A tryptophan on one of the target's strands marks one end of this binding site, next to a patch of small and aliphatic side chains. The target is the intraflagellar transport protein 122 homolog from Dreissena polymorpha, possibly just one domain of it, and the binder is a 63-residue minibinder. Every structure and effect described here was predicted, and none was measured.

Target sequence: MLLCFAVYKCAVSPTGDRLYIITSYLKNKLLTLARDGTLLATYTDPALRDPTGLHVTPAGQVLVCGYRSHTVLQVGWEGESKLANLATEEDGLWYPWSVCYSSTTSSIIVGQWEDNNILVFRVE

Starting binder: MAKLPYQINVEGATMEERMAVAAAILAVMKRDPSKSDEEVVREVKKQFPSVKSITLTDKRKSQ

Structure prediction before any mutation:
């Protein structure tokens, strides 16, 4: 359980049955593990470069920041498919580092690296 | 999908604090849509007294 995989970020599904992981040595990958540690999925995408921030929504969907790709992606609960590019460089996103979802306001809140500015995007 | 980026500048705070401030701003705006941006900022600043400054910018109107 407390294995040192060089885990950079992790998040748990709402039911606790899945773990979503970014590692420091597996470049540009989002991993999905079962509760027992079994690897269920490996997600890659050209729009996911140097992933940094993770957030699991109440619906079980995974938000992930692509730090060098300047993206925030929405990945399905299985960890296998992208549902959307929620925000990109064209939306004003630059070196996203941290992301969270606010269900009460239907918004994603994105923190940018070495930047006092927070960007907020309405998800409709 | 319409792009509705708010830019919220939060000085004197960690990334985690900046994210929390932004969440608080959104909550106040939803709770009382009639509040001006200045009123929203004053209310949130009371919740985060260690933060140096909070400024709201609508990216579509950029200054």
């Amino acid at each position: 359980m407390l294995l040192c995989f060089a885990v950079y970020k992790c998040a748990v599904s709402p039911t606790g049955d899945r773990l979503y992981i970014i590692t420091s040595y597996l470049k540009n990958k989002l991993l999905t593990l079962a509760r027992d540690g079994t690897l269920l999925a490996t997600y890659t995408d050209p729009a996911l470069r140097d992933p940094t921030g993770l957030h699991v929504t109440p619906a079980g969907q995974v938000l992930v920041c692509g730090y060098r790709s300047h993206t925030v992606l929405q990945v399905g609960w299985e960890g296998e498919s992208k549902l959307a590019n929620l925000a990109t460089e064209e939306d004003g996103l630059w070196y996203p580092w941290s992301v969270c979802y606010s269900s009460t306001t239907s918004s994603i809140i994105v923190g940018q690296w070495e930047d006092n500015n927070i960007l907020v995007f309405r998800v409709e | 999908m319409a792009k509705l980026p708010y830019q919220i500048n939060v000085e004197g705070a960690t990334m985690e604090e900046r994210m929390a401030v932004a969440a608080a701003i959104l909550a106040v705006m939803k709770r009382d849509p009639s509040k001006s941006d200045e009123e929203v900022v004053r209310e949130v600043k009371k919740q985060f007294p260690s933060v140096k400054s909070i400024t709201l910018t609508d990216k579509r109107k950029s200054q």

In the starting model, the binder's first strand ran alongside a target strand, with Tyr6, Ile8 and Val10 making backbone hydrogen bonds to target Val120, Ile118 and Asn116, respectively. The binder's first helix laid Met15, Arg18, Met19, Ala22, Leu26 and Lys30 across the neighbouring surface, from target Trp97 to Thr104 and Thr105. Each trial changed the best binder so far, called the baseline, and was compared with it.

Trial 1 combined Met15Tyr and Met19Ile, and computed binding went down sharply. Binder Met15 had rested against target Trp97, Ser98, Gly111 and Gln112, while Met19 covered Ser98 through Cys100, Ile109, Val110 and Ile118. The variant could not be placed reliably on the target. Flexible methionines may follow this surface better than a rigid ring or a branched side chain, though either change could have caused the loss.

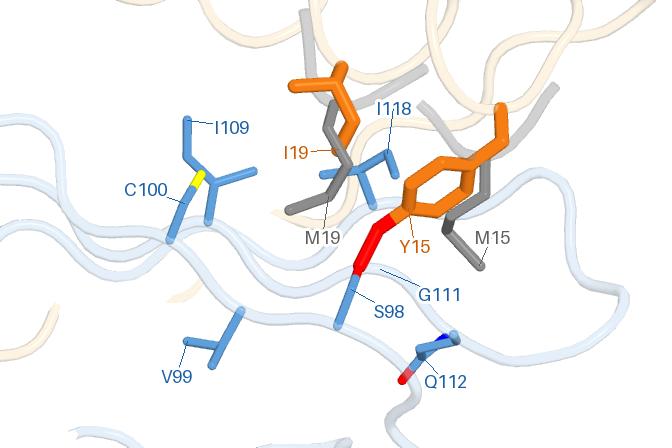
Met15Tyr and Met19Ile near target Ser98, Cys100 and Gln112, with old side chains in gray, new ones in orange and target residues in blue. Only one of the repeated predictions is pictured each time, with dashes for its possible hydrogen bonds; the text counts only contacts that most of the models share.

Trial 2 made Asn9Thr and Val10Ser, with a strongly negative predicted effect. Binder Asn9 had hydrogen-bonded to target Asn117, and Val10 had paired with the backbone of target Asn116. No dependable binding geometry emerged afterwards. Threonine may not reach as the amide did, and serine favors strands less than valine, so this end of the pairing might have loosened.

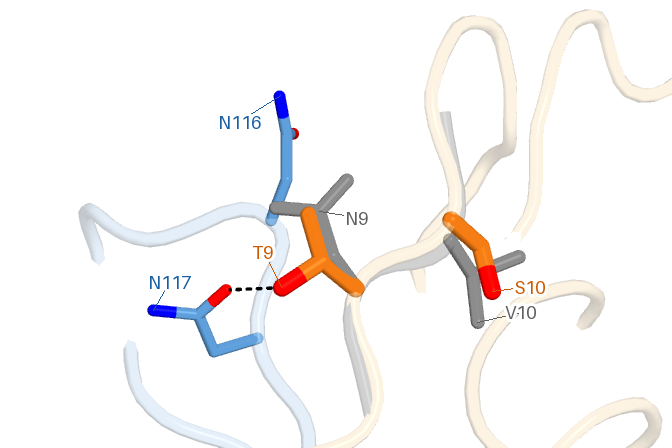
Asn9Thr and Val10Ser beside target Asn116 and Asn117.

In trial 3, Leu4Tyr and Lys30Met were predicted to destabilize the complex. Binder Leu4 had leaned on target Arg122, whereas the tyrosine found no lasting partner. Met30 still touched target Thr104 and Thr105 but, lacking lysine's amino group, lost the hydrogen bond to the Thr104 backbone. New contacts from binder Lys3 to target Glu124 and binder Asn9 to target Asn117 evidently did not compensate.

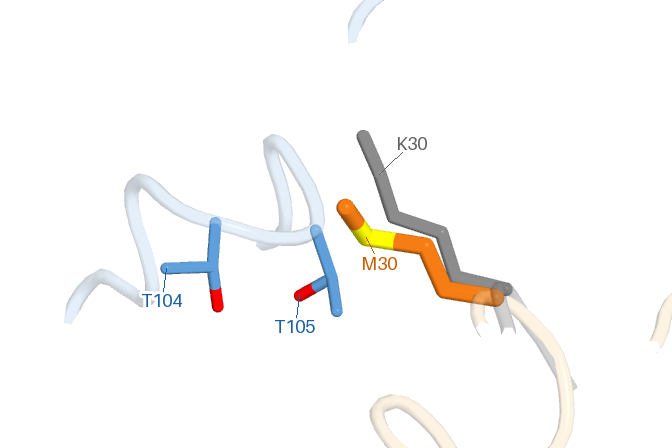
Lys30Met next to target Thr104 and Thr105.

Trial 4 paired Val10Ser with Met15Ile, and computed binding went down. The binder's position became too uncertain to tell what remained of the backbone bond to target Asn116 or the packing around target Trp97. Isoleucine is shorter than methionine and less comfortable in a helix, but Val10Ser, shared with trial 2, was an equally reasonable suspect.

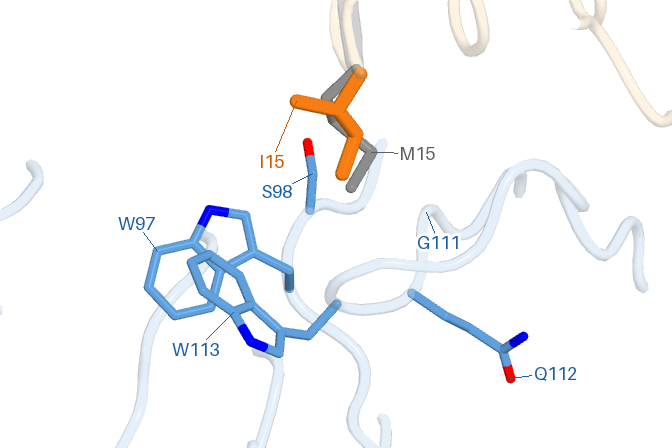
Met15Ile among target Trp97, Ser98, Gly111 and Gln112.

Val10Leu and Met19Trp followed in trial 5, and the predicted effect was large and negative. The baseline had binder Val10 paired with target Asn116 and binder Met19 fitted against target Val99, Cys100 and Ile109, but the variant had no convincing bound arrangement. An indole ring may be too bulky for the space under the helix. The leucine's share could not be separated out.

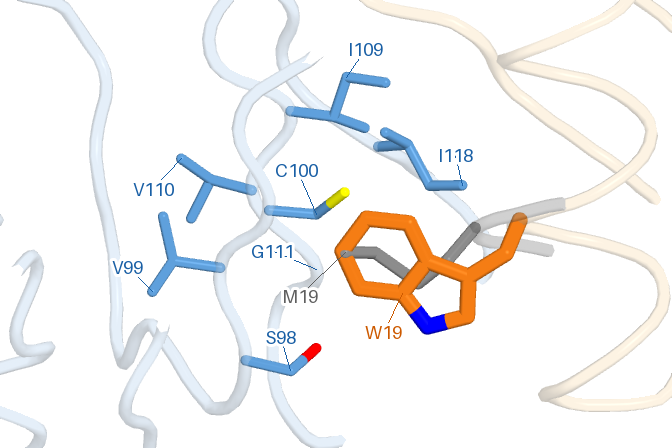
Met19Trp by target Ser98, Val99, Cys100 and Ile109.

Trial 6 introduced Ile8Val and Lys30Gln, which lowered computed binding. Binder Val8 kept the backbone bond to target Ile118, and Gln30 kept the hydrogen bond to target Thr104, though it packed only against Thr105. Elsewhere, binder Leu4 parted from target Arg122 and binder Met15 from target Ser98, while binder Pro5 and Asn9 gained some packing. Since both hydrogen bonds survived, a poorer fit of the shorter side chains is one possible explanation.

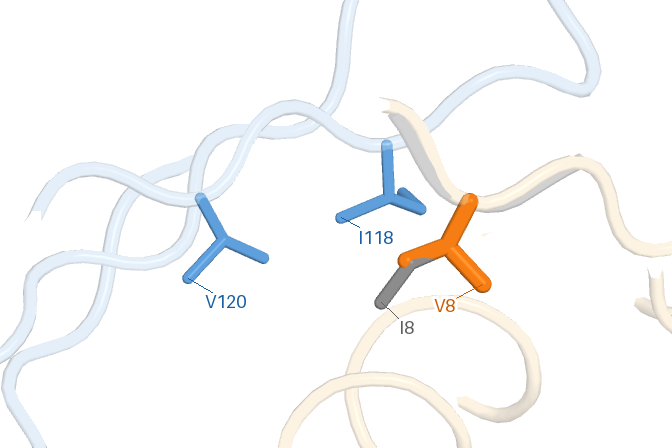
Ile8Val alongside target Ile118 and Val120.

With Ile8Val and Arg18Phe, trial 7 was predicted to destabilize the complex severely. Binder Arg18 had donated a hydrogen bond to the backbone of target Asp115 while lying against Asn116 and Ile118. Phenylalanine has no such donor, which may be why the binder no longer settled into a clear position, although the valine could have contributed.

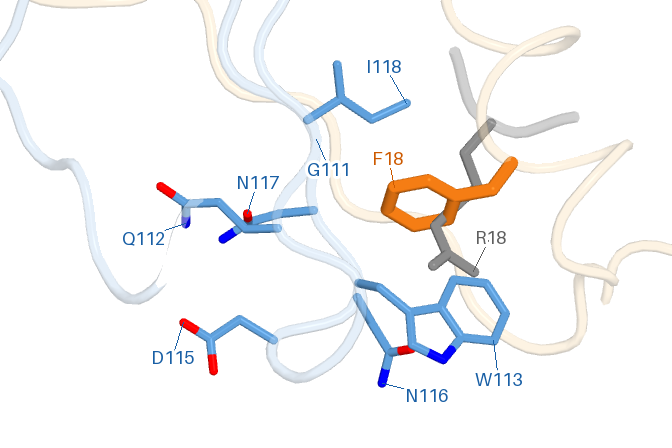
Arg18Phe near target Asp115, Asn116 and Ile118.

Trial 8 made Met1Ser and Arg18Lys, and computed binding went up. Binder Lys18 preserved the bond to target Asp115 and the packing against Asn116 and Ile118, consistent with this loop suiting a flexible, positively charged donor. Binder Met1 had only grazed target Val123, and Ser1 had no regular partner.

The contacts did not explain the gain: binder Leu4, Met15 and Met19 each lost some packing, and binder Arg60 came close to target Arg122, another positive charge. Both changes entered the baseline, replacing the starting design.

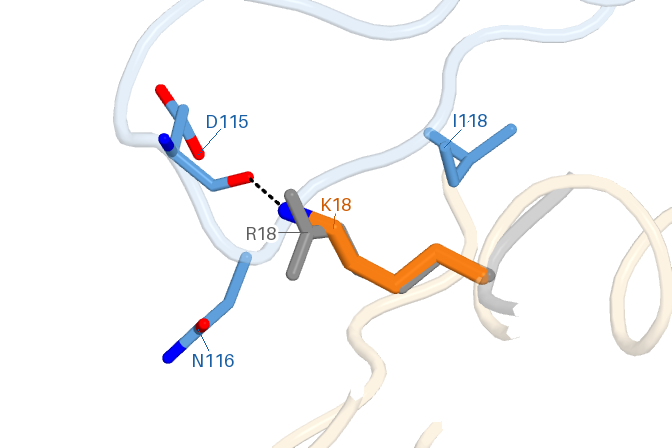
Arg18Lys near target Asp115, Asn116 and Ile118.

In trial 9, Ile8Tyr and Leu26Ala sent computed binding far down. Binder Ile8 had paired with target Ile118, and Leu26 had covered target Ile109 and Val120. The new model was too uncertain for its contacts to be read. Alanine would leave much of that hydrophobic surface uncovered, and tyrosine might crowd the junction of strand and helix, so both changes were plausible causes.

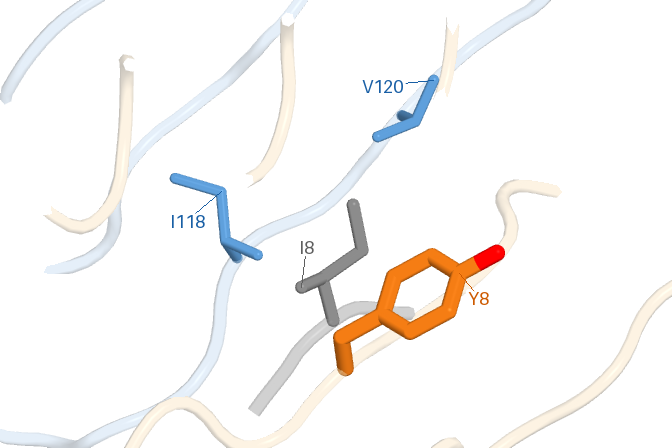
Ile8Tyr alongside target Ile118 and Val120.

Trial 10 brought Gln7Arg and Arg60Glu, and the predicted effect was positive. Binder Arg7 stayed against target Leu119 but gave up the glutamine's hydrogen bond and packing with Asn117. Binder Lys30 also lost its packing against target Thr104 and Thr105. Glu60 made no persistent contact, yet the change removed a positive charge from beside target Arg122. Relief of that repulsion is a reasonable inference, though neither change was tested alone. Both were carried forward.

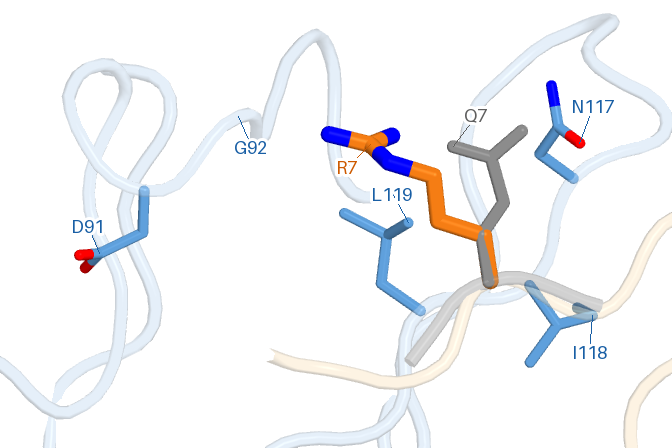
Gln7Arg with target Asp91, Asn117 and Leu119.

Met19Trp and Leu26Pro, in trial 11, were predicted to destabilize the complex greatly. The old side chains had together spanned target Ser98 through Cys100, Ile109 and Val120, and no trustworthy placement was found for their replacements. Proline lacks the backbone NH that a helix needs and may have distorted it. Tryptophan at binder position 19 had now appeared in two heavy losses, each time with another change.

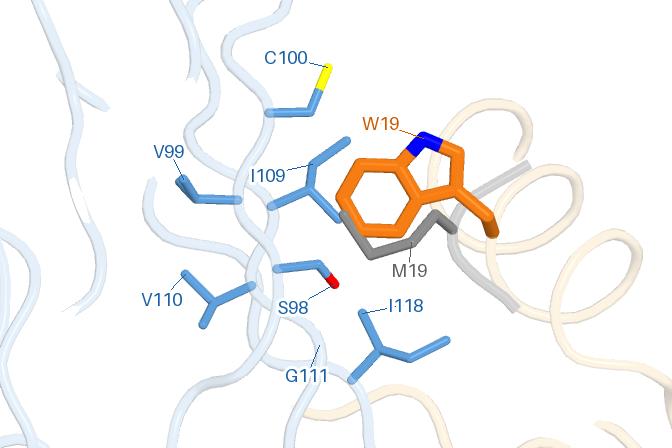
Met19Trp facing target Val99, Cys100, Ile109 and Ile118.

Trial 12 tested Arg7Trp with Ile8Val, and computed binding fell. Where binder Arg7 had touched target Leu119, the tryptophan also spread over Gly92, Gln112, Asn117 and Ile118. Val8 retained its backbone bond to target Ile118, and the binder's helix gained contacts too, so the broader packing did not account for the result. Every trial containing Ile8Val had lost ground, hinting that isoleucine's extra methyl group matters.

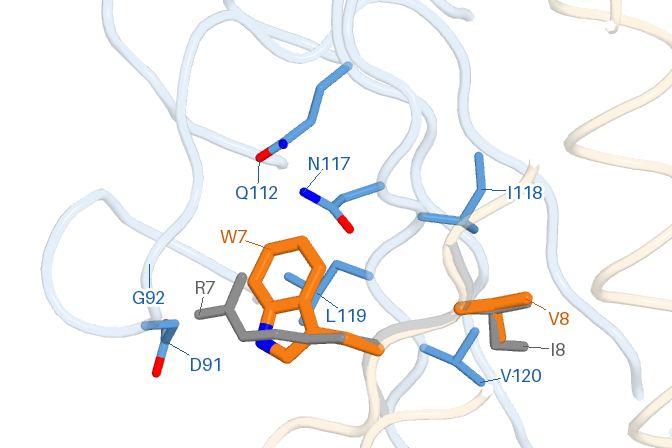
Arg7Trp and Ile8Val with target Gly92, Gln112, Asn117, Ile118 and Leu119.

For trial 13, the changes were Ala2Leu and Ala22Gly, and their predicted effect was negative. Binder Ala2 had lacked a stable contact, whereas Leu2 reached target Leu86, Phe121, Arg122 and Val123. In the binder's helix, Ala22 had sat against target Ile118, but Gly22 only brushed Ile118 and Ile109. Glycine removes a methyl group and makes a helix more flexible, which may have outweighed the added packing near the N-terminus.

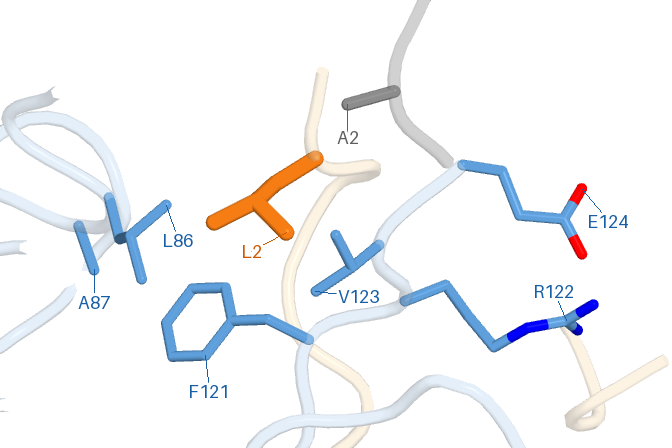
Ala2Leu among target Leu86, Phe121, Arg122 and Val123.

Trial 14 made Ser1Phe alone, and computed binding went down. Binder Ser1 had made glancing contact with target Glu124 in this baseline, and the phenylalanine found nowhere to rest. Binder Ala2 gained contact with target Arg122, and binder Lys30 with target Thr104 and Thr105, so the contacts offered no clear cause. Leaving a hydrophobic ring without a partner may have carried a cost.

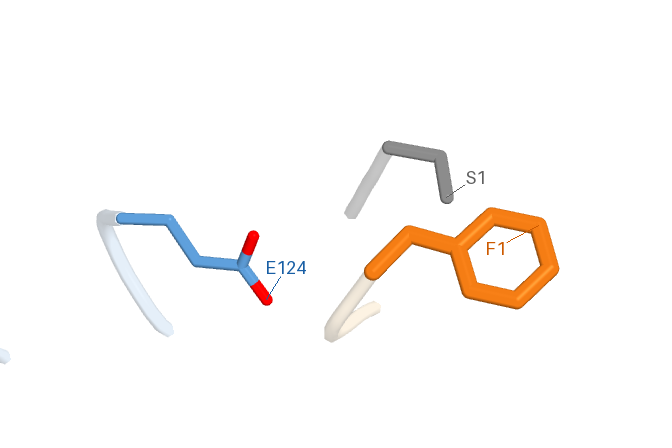
Ser1Phe near target Glu124.

Pro5Gln, the single change in trial 15, was predicted to stabilize the complex. Binder Pro5 had rested against target Phe121. Gln5 instead formed a backbone hydrogen bond with target Val120 and a further hydrogen bond to Arg122. Binder Ala2 also paired with the backbone of target Leu86 and settled against Phe121 and Val123. Replacing proline frees a backbone NH and allows a more extended chain, which probably let the pairing continue toward the binder's N-terminus. The change joined the baseline.

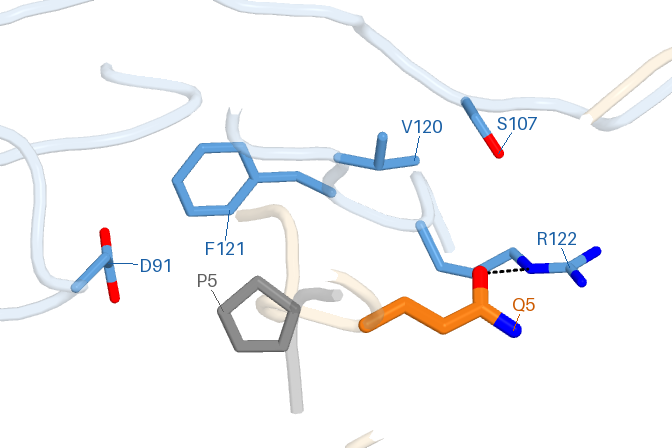
Pro5Gln beside target Val120, Phe121 and Arg122.

Trial 16 combined Gln5Lys and Glu11Leu, leaving computed binding essentially unchanged. Binder Lys5 kept the backbone bond to target Val120 but traded the hydrogen bond with Arg122 for a close approach of like charges. Leu11 packed against target Asn116, which Glu11 had only skimmed. A loss and a gain may have cancelled, or the backbone at position 5 may matter more than its side chain. Neither change was kept.

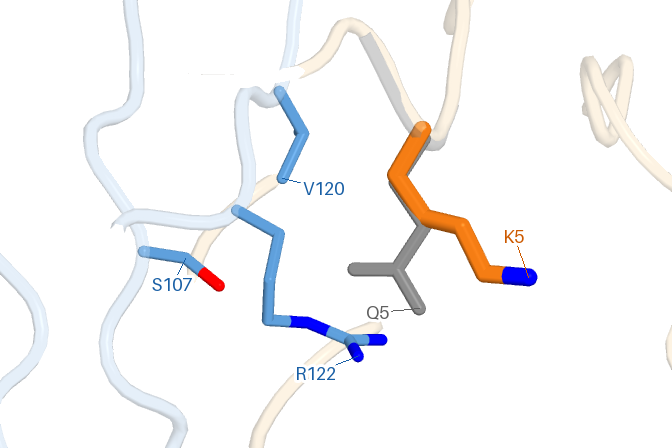
Gln5Lys beside target Ser107, Val120 and Arg122.

The best design overall came from trial 15 and carried Met1Ser, Pro5Gln, Gln7Arg, Arg18Lys and Arg60Glu. Its computed binding was far above that of the start, and its interface was modelled with confidence.

Final binder: SAKLQYRINVEGATMEEKMAVAAAILAVMKRDPSKSDEEVVREVKKQFPSVKSITLTDKEKSQ

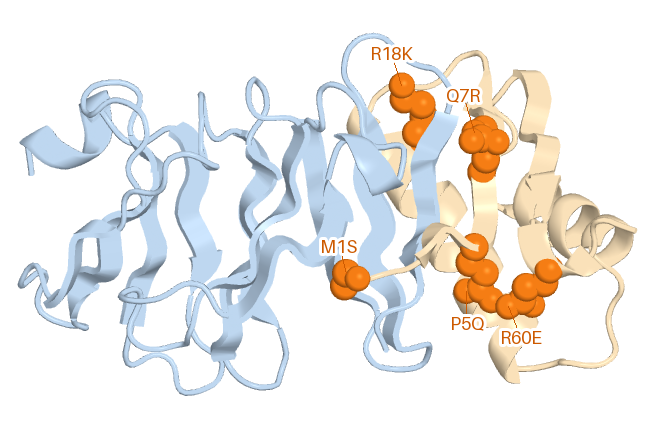
The whole final complex, with the target in pale blue, the binder in pale orange and side chains that differ from the start as orange spheres.

Against this target, the predictions favored a binder strand paired along target Asn116 to Arg122. The clearest evidence was at binder position 5, where glutamine in place of proline extended the backbone bonding. The favored strand also had Arg7 over target Leu119 and retained Ile8, Asn9 and Val10. Serine was preferred to phenylalanine at binder position 1. Glutamate at position 60 was part of a predicted gain, although Lys5 showed that a positive charge near target Arg122 need not bring a net loss.

On the binder's helix, the predictions favored flexible methionines at 15 and 19 over target Trp97 to Cys100, a donor such as lysine at 18 for the target's Asp115 backbone, and Ala22 and Leu26 against the hydrophobic patch of target Ile109, Ile118 and Val120. These preferences came from paired changes, so each remains tentative. The changes to avoid, by the same predictions, were aromatic rings at binder positions 8, 15, 18 and 19, valine at 8, serine at 10, glycine at 22, and alanine or proline at 26. Extra packing elsewhere did not rescue computed binding when Ile8 or Ala22 was trimmed.